# Mutations in an antibody Fv modelled against a gammaproteobacterial toxin

The target was a toxin from Gammaproteobacteria.

Target sequence: MNYRLTAPAKEDLLSIWEYTTDRWNEQQADQYIDTLDTRFVWLTNTSSQWNPRPEIGDGIYTFPEQSHVIVFWELQSDIEILRVLHRRMDLQRHF

Starting Fv, with heavy and light chains each numbered sequentially: VH: QVQLQQPGSELVRPGASVKLSCKASGYNLTSNQSHWVKQRPGQGLEWIGNIYLNFGNINYNEKFKRKATLTVDTSSNTAYMELSSLTSEDSAVYFCTVNLTPYWGQGTSVTVSS VL: DVVMTQTPLSLPVSLGDQASISCRSSQSALNIIGINFLHWYLQKPGQSPKLLIYKASNRASGVPDRFSGSGSGTDFTLKISRVEAEDLGVYFCSQKRHALATFGGGTKLEIK

Modelled complex:
């Protein structure tokens, strides 16, 4: 099982990197992106830890990582990362 | 000024364990990656693993997963690597580095000898 | 899982020559936001590695402008426009992908 990023998820990650760089520095931004990447890999191996969120959409799962929530689903035995949103966002509004 | 202090050498017996230290000053190890790198005499660099305390991540090269254990002591701002079940193949210089950037320790020369 | 292949293994030069060292990754060195996490180091005997180039093309602080890095994805090159005696030693590339890092096998830059 592997993971893929949608175009919106890639844009979310770039925005997170830019925000973190501006607020702290490039090294911290690089580390946070690396942590998210590590979590995506972990999700491909740990389906028992997926949090179903049917109120957001059929087959949608989430997982928290620090200040963000990873929104994903399973597609053809892979994980597809749909969004990476700040934990204070209303997930139903951004879907 | 960032500095990574490592002991110069360790002499240990086969089958024993050793805990190598890397004390950081001018840099917070809690919020940064600590990496460990092995170099045998006359050979290249081998990545052993890294540890991120702030994000709870520890990653190992598969070759070293049963050999090395990485920790960080936040109170002393010191990274540690414990090497277990030492053999002559573990005789090498071991570097610590923060984020694989310009901040490298001087290395600890480990000699496994009977 | 990632294999880093450096060529050549040994590069004999005369002082003042241009030198070119290649690093090839078996998988892309682009991270999840499209940054090449590919670094170049010089190691002299008895010393720790010294960072020369980070993220494929950025010179580290204090590195002379005769050093340049280029490439993206899987194929990377370090160039030295005019080799000086202080440039001799072993050059390594490194990459990081999915939180795991790998070093190339090294290229020894030495006098003919």
């Amino acid at each position: 099982m592997n993971y893929r990023l949608t175009a919106p998820a890639k844009e979310d990650l770039l925005s997170i990197w830019e925000y973190t760089t501006d607020r702290w520095n490039e090294q911290q931004a690089d580390q946070y992106i690396d942590t998210l990447d590590t979590r995506f890999v972990w999700l491909t191996n740990t389906s028992s830890q997926w949090n179903p969120r049917p109120e957001i959409g059929d087959g949608i799962y989430t997982f928290p990582e620090q200040s963000h929530v990873i929104v994903f689903w399973e597609l053809q035995s892979d994980i597809e990362i749909l969004r990476v949103l700040h934990r204070r966002m209303d997930l139903q509004r951004h879907f | 000024q960032v500095q990574l202090q490592q002991p110069g050498s360790e002499l240990v017996r086969p089958g024993a364990s050793v805990k190598l230290s890397c004390k950081a000053s001018g840099y917070n190890l809690t919020s940064n990656q600590s990496h460990w790198v092995k170099q045998r005499p006359g050979q290249g660099l081998e990545w052993i693993g890294n540890i991120y305390l702030n994000f709870g991540n520890i990653n190992y090269n598969e070759k070293f997963k049963r050999k090395a254990t990485l920790t960080v002591d936040t109170s002393s701002n010191t990274a540690y690597m414990e090497l277990s079940s030492l053999t002559s193949e573990d005789s090498a210089v071991y570097f610590c580095t923060v984020n694989l950037t310009p901040y490298w320790g001087q290395g600890t020369s480990v000699t496994v000898s009977s | 899982d990632v294999v880093m292949t450096q060529t050549p293994l040994s590069l004999p030069v005369s002082l003042g020559d241009q030198a070119s060292i290649s690093c090839r990754s078996s998988q892309s060195a682009l991270n999840i936001i499209g940054i090449n996490f590919l670094h170049w180091y010089l190691q002299k005997p008895g010393q720790s590695p010294k960072l020369l180039i980070y993220k494929a093309s950025n010179r580290a602080s204090g590195v002379p402008d005769r050093f340049s890095g280029s490439g993206s994805g899987t194929d990377f090159t370090l160039k030295i426009s005019r080799v000086e005696a202080e440039d001799l030693g072993v050059y390594f590339c490194s990459q990081k992908r999915h939180a795991l890092a790998t070093f190339g096998g090294g290229t020894k830059l030495e006098i003919k």

All structures and effects on binding described here were computed, and none was measured.

## 1. Heavy position 32

The first design had glycine in place of heavy Asn32, which hydrogen-bonded to target Gln31. This made for a far worse predicted binder, with no reliable placement on the toxin. Glycine removes the amide and loosens the backbone, and either change may have unsettled CDR-H1.

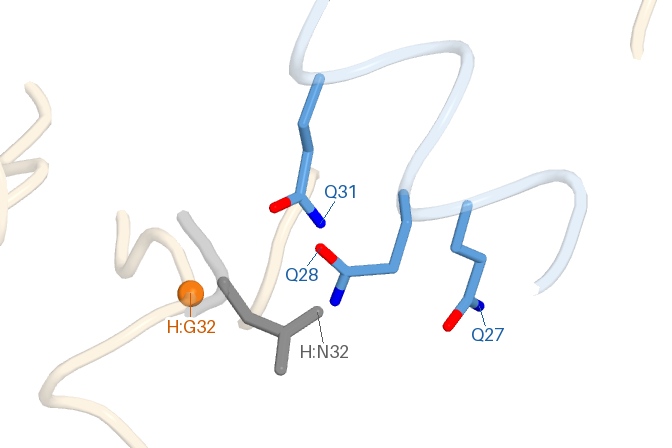
Glycine (orange) in place of heavy Asn32 (gray), laid onto the earlier pose beside target Gln27, Gln28 and Gln31 (blue). Each close-up shows one of several predicted models, with close polar atoms joined by dashes; the description keeps to bonds found in a majority of the models.

## 2. Heavy 52, 55 and 99, light 99

Arginine replaced heavy Tyr52, serine heavy Phe55, threonine heavy Asn99 and tyrosine light Ala99. Phe55 had packed against target Gln31, Tyr32, Thr35 and Gln66, and Asn99 had hydrogen-bonded to Gln31; the other two made only glancing contact. The variant reduced predicted binding, and its position was uncertain. Losing the broad phenylalanine surface was one plausible cause among several.

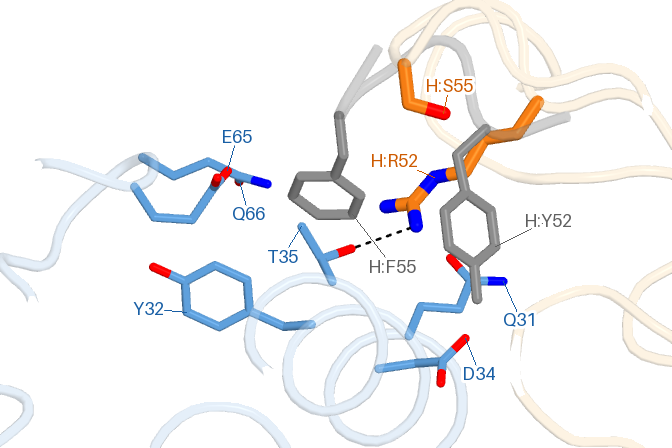
Serine in place of heavy Phe55 and arginine in place of heavy Tyr52, with target Gln31, Tyr32, Thr35 and Gln66.

## 3. Heavy 52, light 55

Glycine took the place of heavy Tyr52, which grazed target Gln31 and Thr35, and histidine that of light Lys55, which formed salt bridges with target Glu26 and Asp30. Per the model, recognition was severely impaired, and no dependable pose emerged. Histidine, shorter and mostly uncharged, would serve those carboxylates poorly, although the missing tyrosine ring may also have mattered.

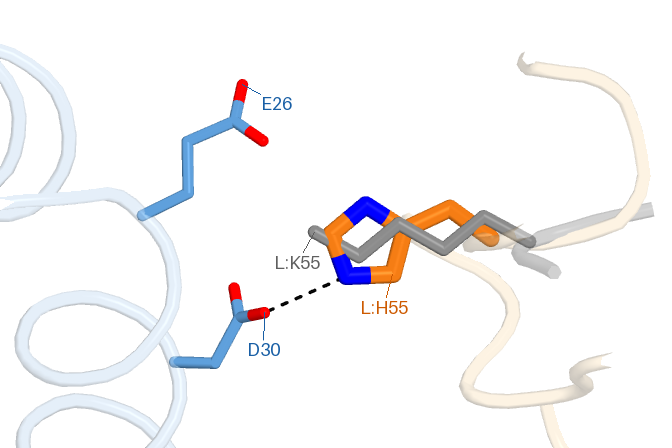
Histidine in place of light Lys55, with target Glu26 and Asp30.

## 4. Heavy position 57

Leucine was introduced in place of heavy Asn57, which only brushed target Thr35 and Thr38. Binding was expected to increase, and this design became the current lead.

Leu57 packed against target Thr38, Arg39 and Trp42, whose methyl group, aliphatic stem and indole ring probably suited a nonpolar partner. Nearby, heavy Tyr52 settled on Thr35, while heavy Phe55 gained packing on Glu65 and a backbone hydrogen bond to Arg39. Light Ile32 and His98 gave up packing on target Phe40 and Asp37, respectively.

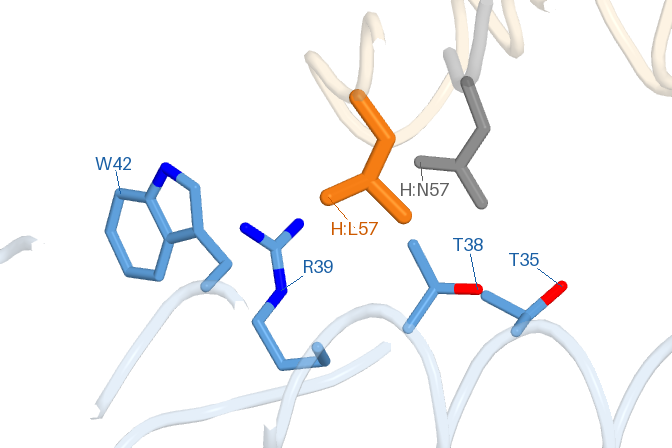
Leucine in place of heavy Asn57, with target Thr35, Thr38, Arg39 and Trp42.

## 5. Heavy 57, light 33

This design put tyrosine in place of the new heavy Leu57 and valine in place of light Ile33, which lay against target Leu13, Trp17 and Ile33. The modelled binder was likely much weaker than the current lead and could not be placed with confidence. Tyrosine may have been too bulky beside Trp42, but the design did not separate the two mutations.

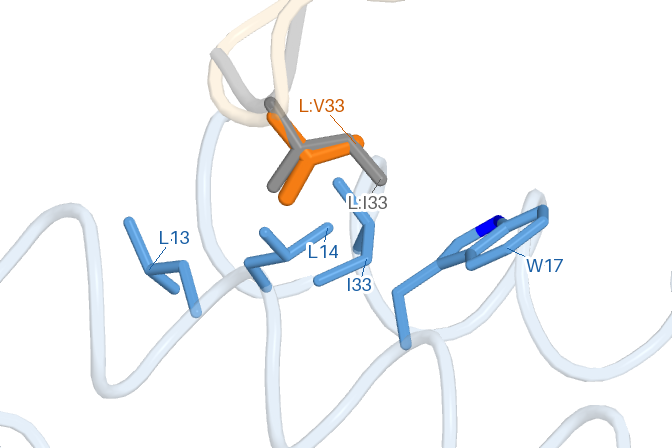
Valine in place of light Ile33, with target Leu13, Leu14, Trp17 and Ile33.

## 6. Heavy 102, light 99

Glutamate replaced heavy Pro102, which had no stable contact, and glycine replaced light Ala99, which now rested on target Thr38 and Val41. The pair made for a better predicted binder and was carried forward.

Glu102 also stayed clear of the target and Gly99 merely grazed Thr38, but light Arg97 gained a salt bridge to target Asp37. Glycine may have let CDR-L3 adjust, although an indirect effect of the proline replacement was also possible.

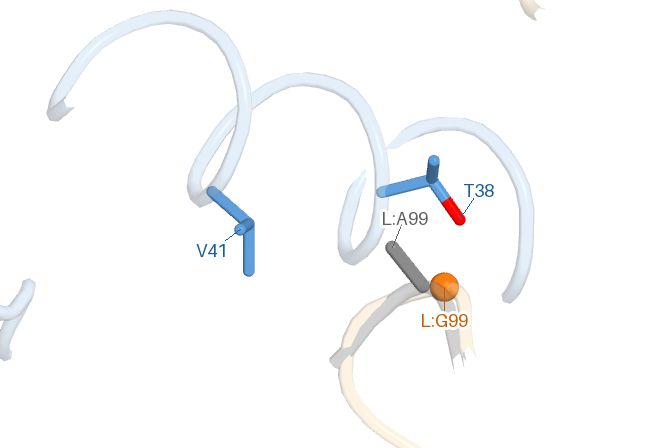
Glycine in place of light Ala99, with target Thr38 and Val41.

## 7. Heavy 54 and 57

Glutamine was placed at heavy Asn54, which skimmed target Gln66, and tyrosine at heavy Leu57, which covered Thr38, Arg39 and Trp42. Their computed effect was to reduce binding.

Gln54 only brushed target Gln28, and Tyr57 packed on Thr35 instead of leucine's patch. Despite some new packing elsewhere, hydrogen bonds from heavy Gln33 to target Asp34 and heavy Phe55 to Arg39 disappeared. Together with design 5, this suggested that tyrosine fitted position 57 poorly.

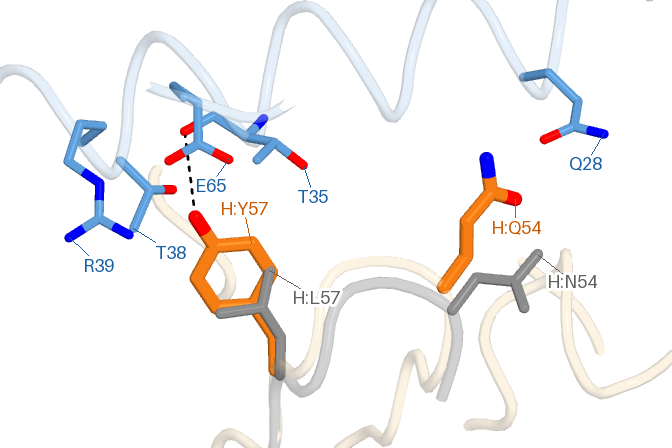
Tyrosine in place of heavy Leu57 and glutamine in place of heavy Asn54, with the old binder laid onto the new pose near target Gln28, Thr35, Thr38 and Arg39.

## 8. Heavy 32 and 52, light 55 and 99

Proline replaced heavy Asn32, which lacked a persistent contact in this lead, and glycine replaced heavy Tyr52, which packed on target Thr35. Glutamate replaced light Lys55, the partner of target Glu26 and Asp30, and serine replaced light Gly99, near Thr38. The model indicated greatly impaired recognition, with no trustworthy pose. Repulsion between glutamate and the acidic pair was a likely contributor, though it was not isolated.

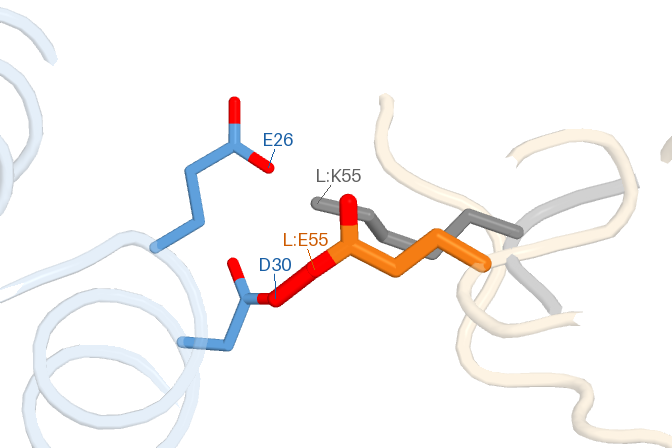
Glutamate in place of light Lys55, with target Glu26 and Asp30.

## 9. Light position 33

Valine in place of light Ile33, the residue against target Leu13, Trp17 and Ile33, was now examined alone. Binding was expected to stay level, and the lead was retained. Valine kept those partners and added Leu14, so a smaller branched side chain apparently sufficed. This pointed further to tyrosine as the difficulty in design 5.

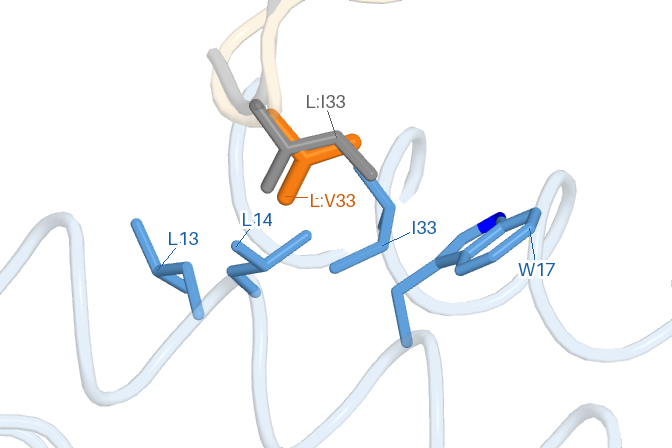
Valine in place of light Ile33, with target Leu13, Leu14, Trp17 and Ile33.

## 10. Light position 33

Methionine was next put in place of light Ile33, on the same hydrophobic patch. Predicted binding was far weaker than for the current lead, and the complex had no well-defined arrangement. Hydrophobicity alone thus seemed insufficient: methionine is longer and more flexible, and lacks the β-branch shared by isoleucine and valine.

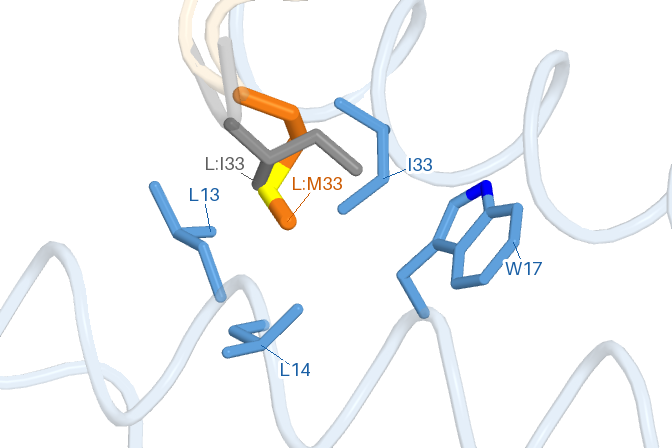
Methionine in place of light Ile33, with target Leu13, Leu14, Trp17 and Ile33.

## 11. Light 33, 55, 96 and 98

In the light chain, leucine replaced Ile33, tyrosine replaced Lys55, and asparagine replaced both Lys96 and His98. Besides the hydrophobic patch and acidic pair already described, this involved the salt bridge from Lys96 to target Asp34, and the His98 packing on target Tyr3 and Val41 and hydrogen bonding to Asp37.

The combination made for a far worse predicted binder that could not be positioned reliably. Removing both lysines from an acidic surface was probably costly, and leucine also lacks a β-branch, but their shares were unresolved.

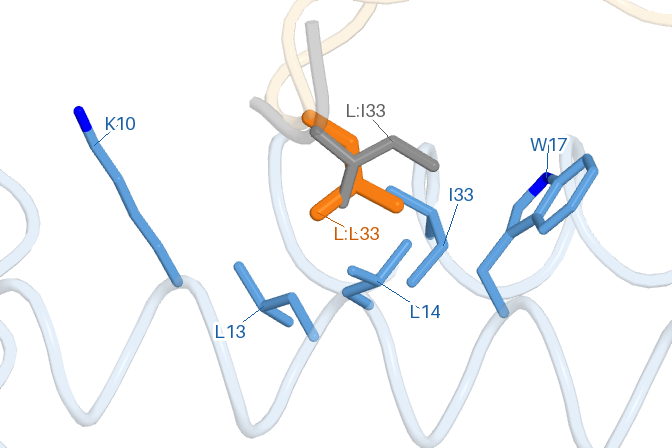
Leucine in place of light Ile33, with target Leu13, Leu14, Trp17 and Ile33.

## 12. Heavy 55 and 99, light 32 and 33

Tyrosine replaced heavy Phe55, which lay on target Tyr32, Thr35, Glu65 and Gln66, and leucine replaced heavy Asn99, which packed on Gln31. Leucine also replaced light Ile32, which touched target Leu5, Leu13, Ile33 and Asp37, and valine replaced light Ile33, beside target Trp17. The variant improved predicted binding and became the current lead.

Tyr55 preserved the phenylalanine's contacts, Leu99 made no lasting contact, and Val33 again reached Leu14. Light Leu32 left target Leu5 but added Tyr3, Leu36 and Phe40. Hydrogen bonds appeared from heavy Tyr52 to target Gln31 and from light Arg97 to target Tyr3. Fuller hydrophobic packing by Leu32 was a plausible explanation, but only valine had been examined alone, with little effect.

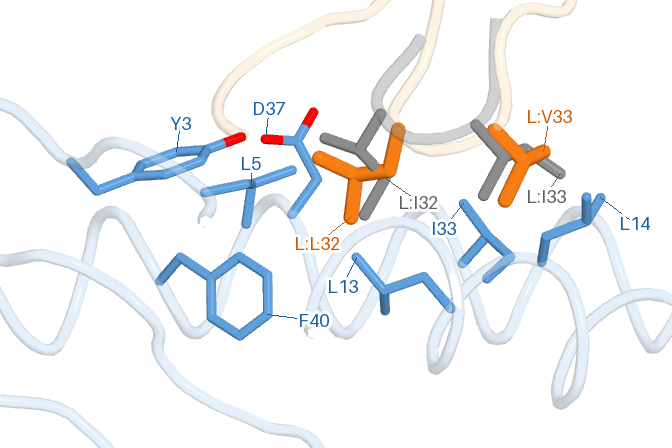
Leucine in place of light Ile32 and valine in place of light Ile33, with target Tyr3, Leu5, Leu13, Leu14, Ile33 and Phe40.

## 13. Heavy 57 and 99, light 98 and 99

Aspartate replaced both heavy Leu57, beside target Trp42, and heavy Leu99, which had no firm contact. Serine replaced light His98, on target Tyr3, Asp37 and Val41, and alanine replaced light Gly99, near Thr38. According to the model, recognition deteriorated sharply, leaving no credible pose. Adding carboxylates near an acidic helix, one of them on a hydrophobic patch, may have contributed.

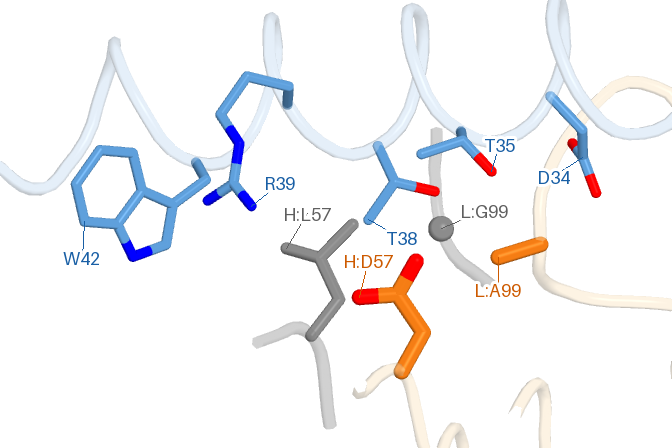
Aspartate in place of heavy Leu57 and alanine in place of light Gly99, with target Asp34, Thr38, Arg39 and Trp42.

## 14. Light position 98

Asparagine alone was put in place of light His98, which packed on target Tyr3 and Val41 and shared a backbone hydrogen bond with Asp37. Binding was expected to remain level, so histidine stayed. Asn98 kept the hydrogen bond and Val41 contact but lost Tyr3, while heavy Gln33 gained packing on target Gln31. The imidazole ring appeared dispensable.

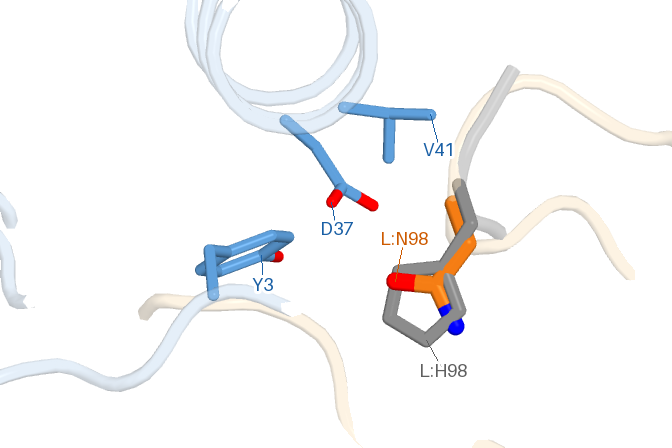
Asparagine in place of light His98, with target Tyr3, Asp37 and Val41.

## 15. Heavy 52, light 98

Asparagine in place of light His98 was combined with leucine in place of heavy Tyr52, which hydrogen-bonded to target Gln31 and packed on it and Thr35. The modelled binder was on par with the current lead and was not adopted. Asn98 behaved as before and Leu52 kept only Thr35, suggesting that the tyrosine's contact with Gln31 contributed little.

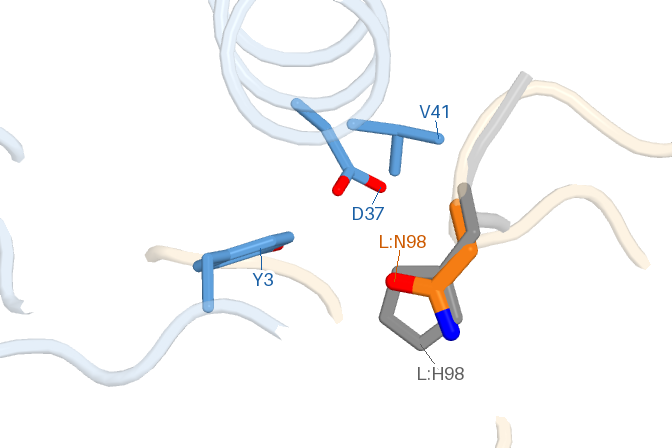
Asparagine in place of light His98, with target Tyr3, Asp37 and Val41.

## 16. Light position 98

Isoleucine was tried in place of light His98, at the site formed by target Tyr3, Asp37 and Val41. It made for a far worse predicted binder. Ile98 retained Val41 but lost Tyr3 and the backbone hydrogen bond to Asp37; light Leu32 and Lys55 also lost packing on target Leu36 and Asp30, respectively. Since asparagine had shed Tyr3 harmlessly, the likelier cause was a nonpolar, β-branched residue disturbing the geometry at Asp37.

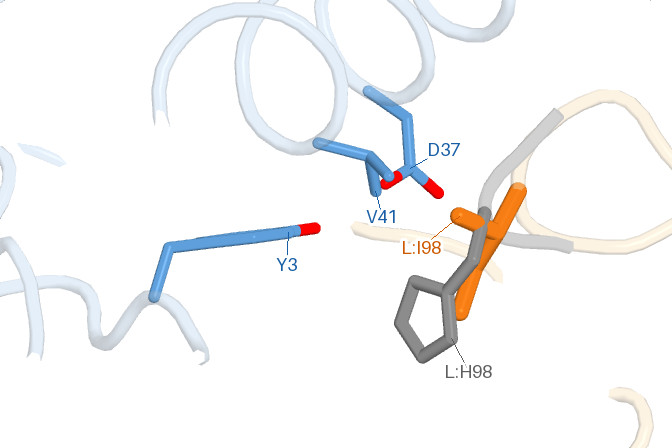
Isoleucine in place of light His98, with target Tyr3, Asp37 and Val41.

## 17. Heavy 54, light 98

Serine replaced heavy Asn54, at the edge of target Gln66, and asparagine again replaced light His98, beside Asp37. Together they did essentially nothing to predicted binding, and the lead stood. Ser54 remained marginal and Asn98 held its hydrogen bond, while heavy Tyr52 lost packing on target Gln31. Position 54 seemed to bear little of the interface.

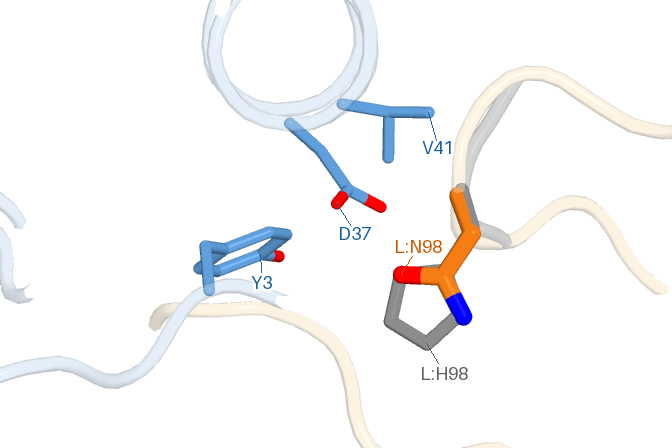
Asparagine in place of light His98, with target Tyr3, Asp37 and Val41.

## 18. Light 96 and 97

Valine replaced light Lys96, salt-bridged to target Asp34, and serine replaced light Arg97, which paired with Asp37 and hydrogen-bonded to Tyr3. Per the model, recognition was greatly impaired. Neither new residue held a contact, the pose shifted, and heavy Tyr52 and Tyr55 lost target Gln31 and Tyr32, respectively. The two positive charges had probably helped fix the orientation of the whole Fv.

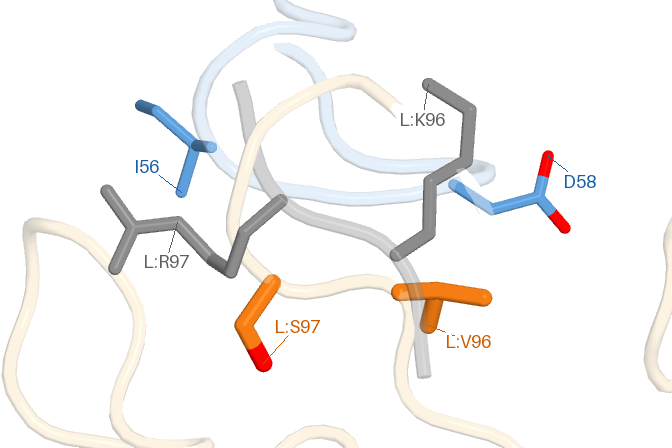
Valine in place of light Lys96 and serine in place of light Arg97, with the old binder laid onto the new pose near target Ile56 and Asp58.

## The final design and the target's preferences

Design 12 was the best overall, with a confidently modelled interface and predicted binding far better than at the start. It carried heavy Tyr55, Leu57, Leu99 and Glu102, and light Leu32, Val33 and Gly99.

Final sequence: VH: QVQLQQPGSELVRPGASVKLSCKASGYNLTSNQSHWVKQRPGQGLEWIGNIYLNYGLINYNEKFKRKATLTVDTSSNTAYMELSSLTSEDSAVYFCTVLLTEYWGQGTSVTVSS VL: DVVMTQTPLSLPVSLGDQASISCRSSQSALNLVGINFLHWYLQKPGQSPKLLIYKASNRASGVPDRFSGSGSGTDFTLKISRVEAEDLGVYFCSQKRHGLATFGGGTKLEIK

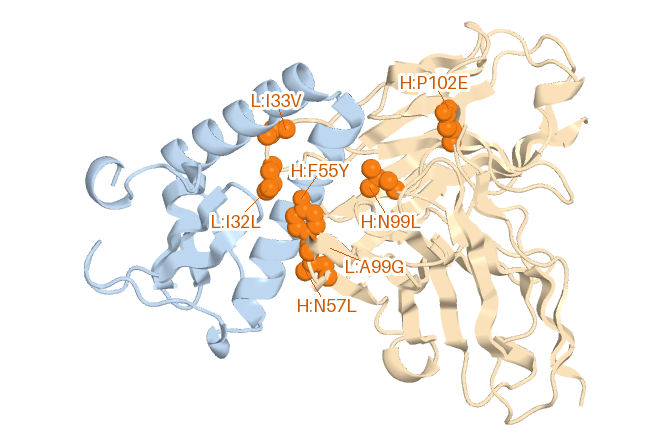
The whole final complex, with the target pale blue, the binder pale orange and side chains differing from the start as orange spheres.

The predictions favored positive charge along the target's acidic residues: light Lys55 for Glu26 and Asp30, Lys96 for Asp34, and Arg97 for Asp37. On the hydrophobic patches they favored closely fitting aliphatic residues, with heavy Leu57 against target Thr38, Arg39 and Trp42, light Leu32 against Leu13, Leu36 and Phe40, and valine or isoleucine at light 33 against Trp17. The better designs also kept an aromatic ring at heavy 55, heavy Asn32 and Gln33 beside target Gln31 and Asp34, and histidine or asparagine at light 98. Heavy 52 accepted leucine and heavy 54 serine.

The predictions argued most directly against glycine at heavy 32, methionine at light 33 and isoleucine at light 98. From combined mutations, they also disfavored tyrosine or aspartate at heavy 57, glycine at heavy 52, and removal or reversal of the light chain's positive charges at the interface.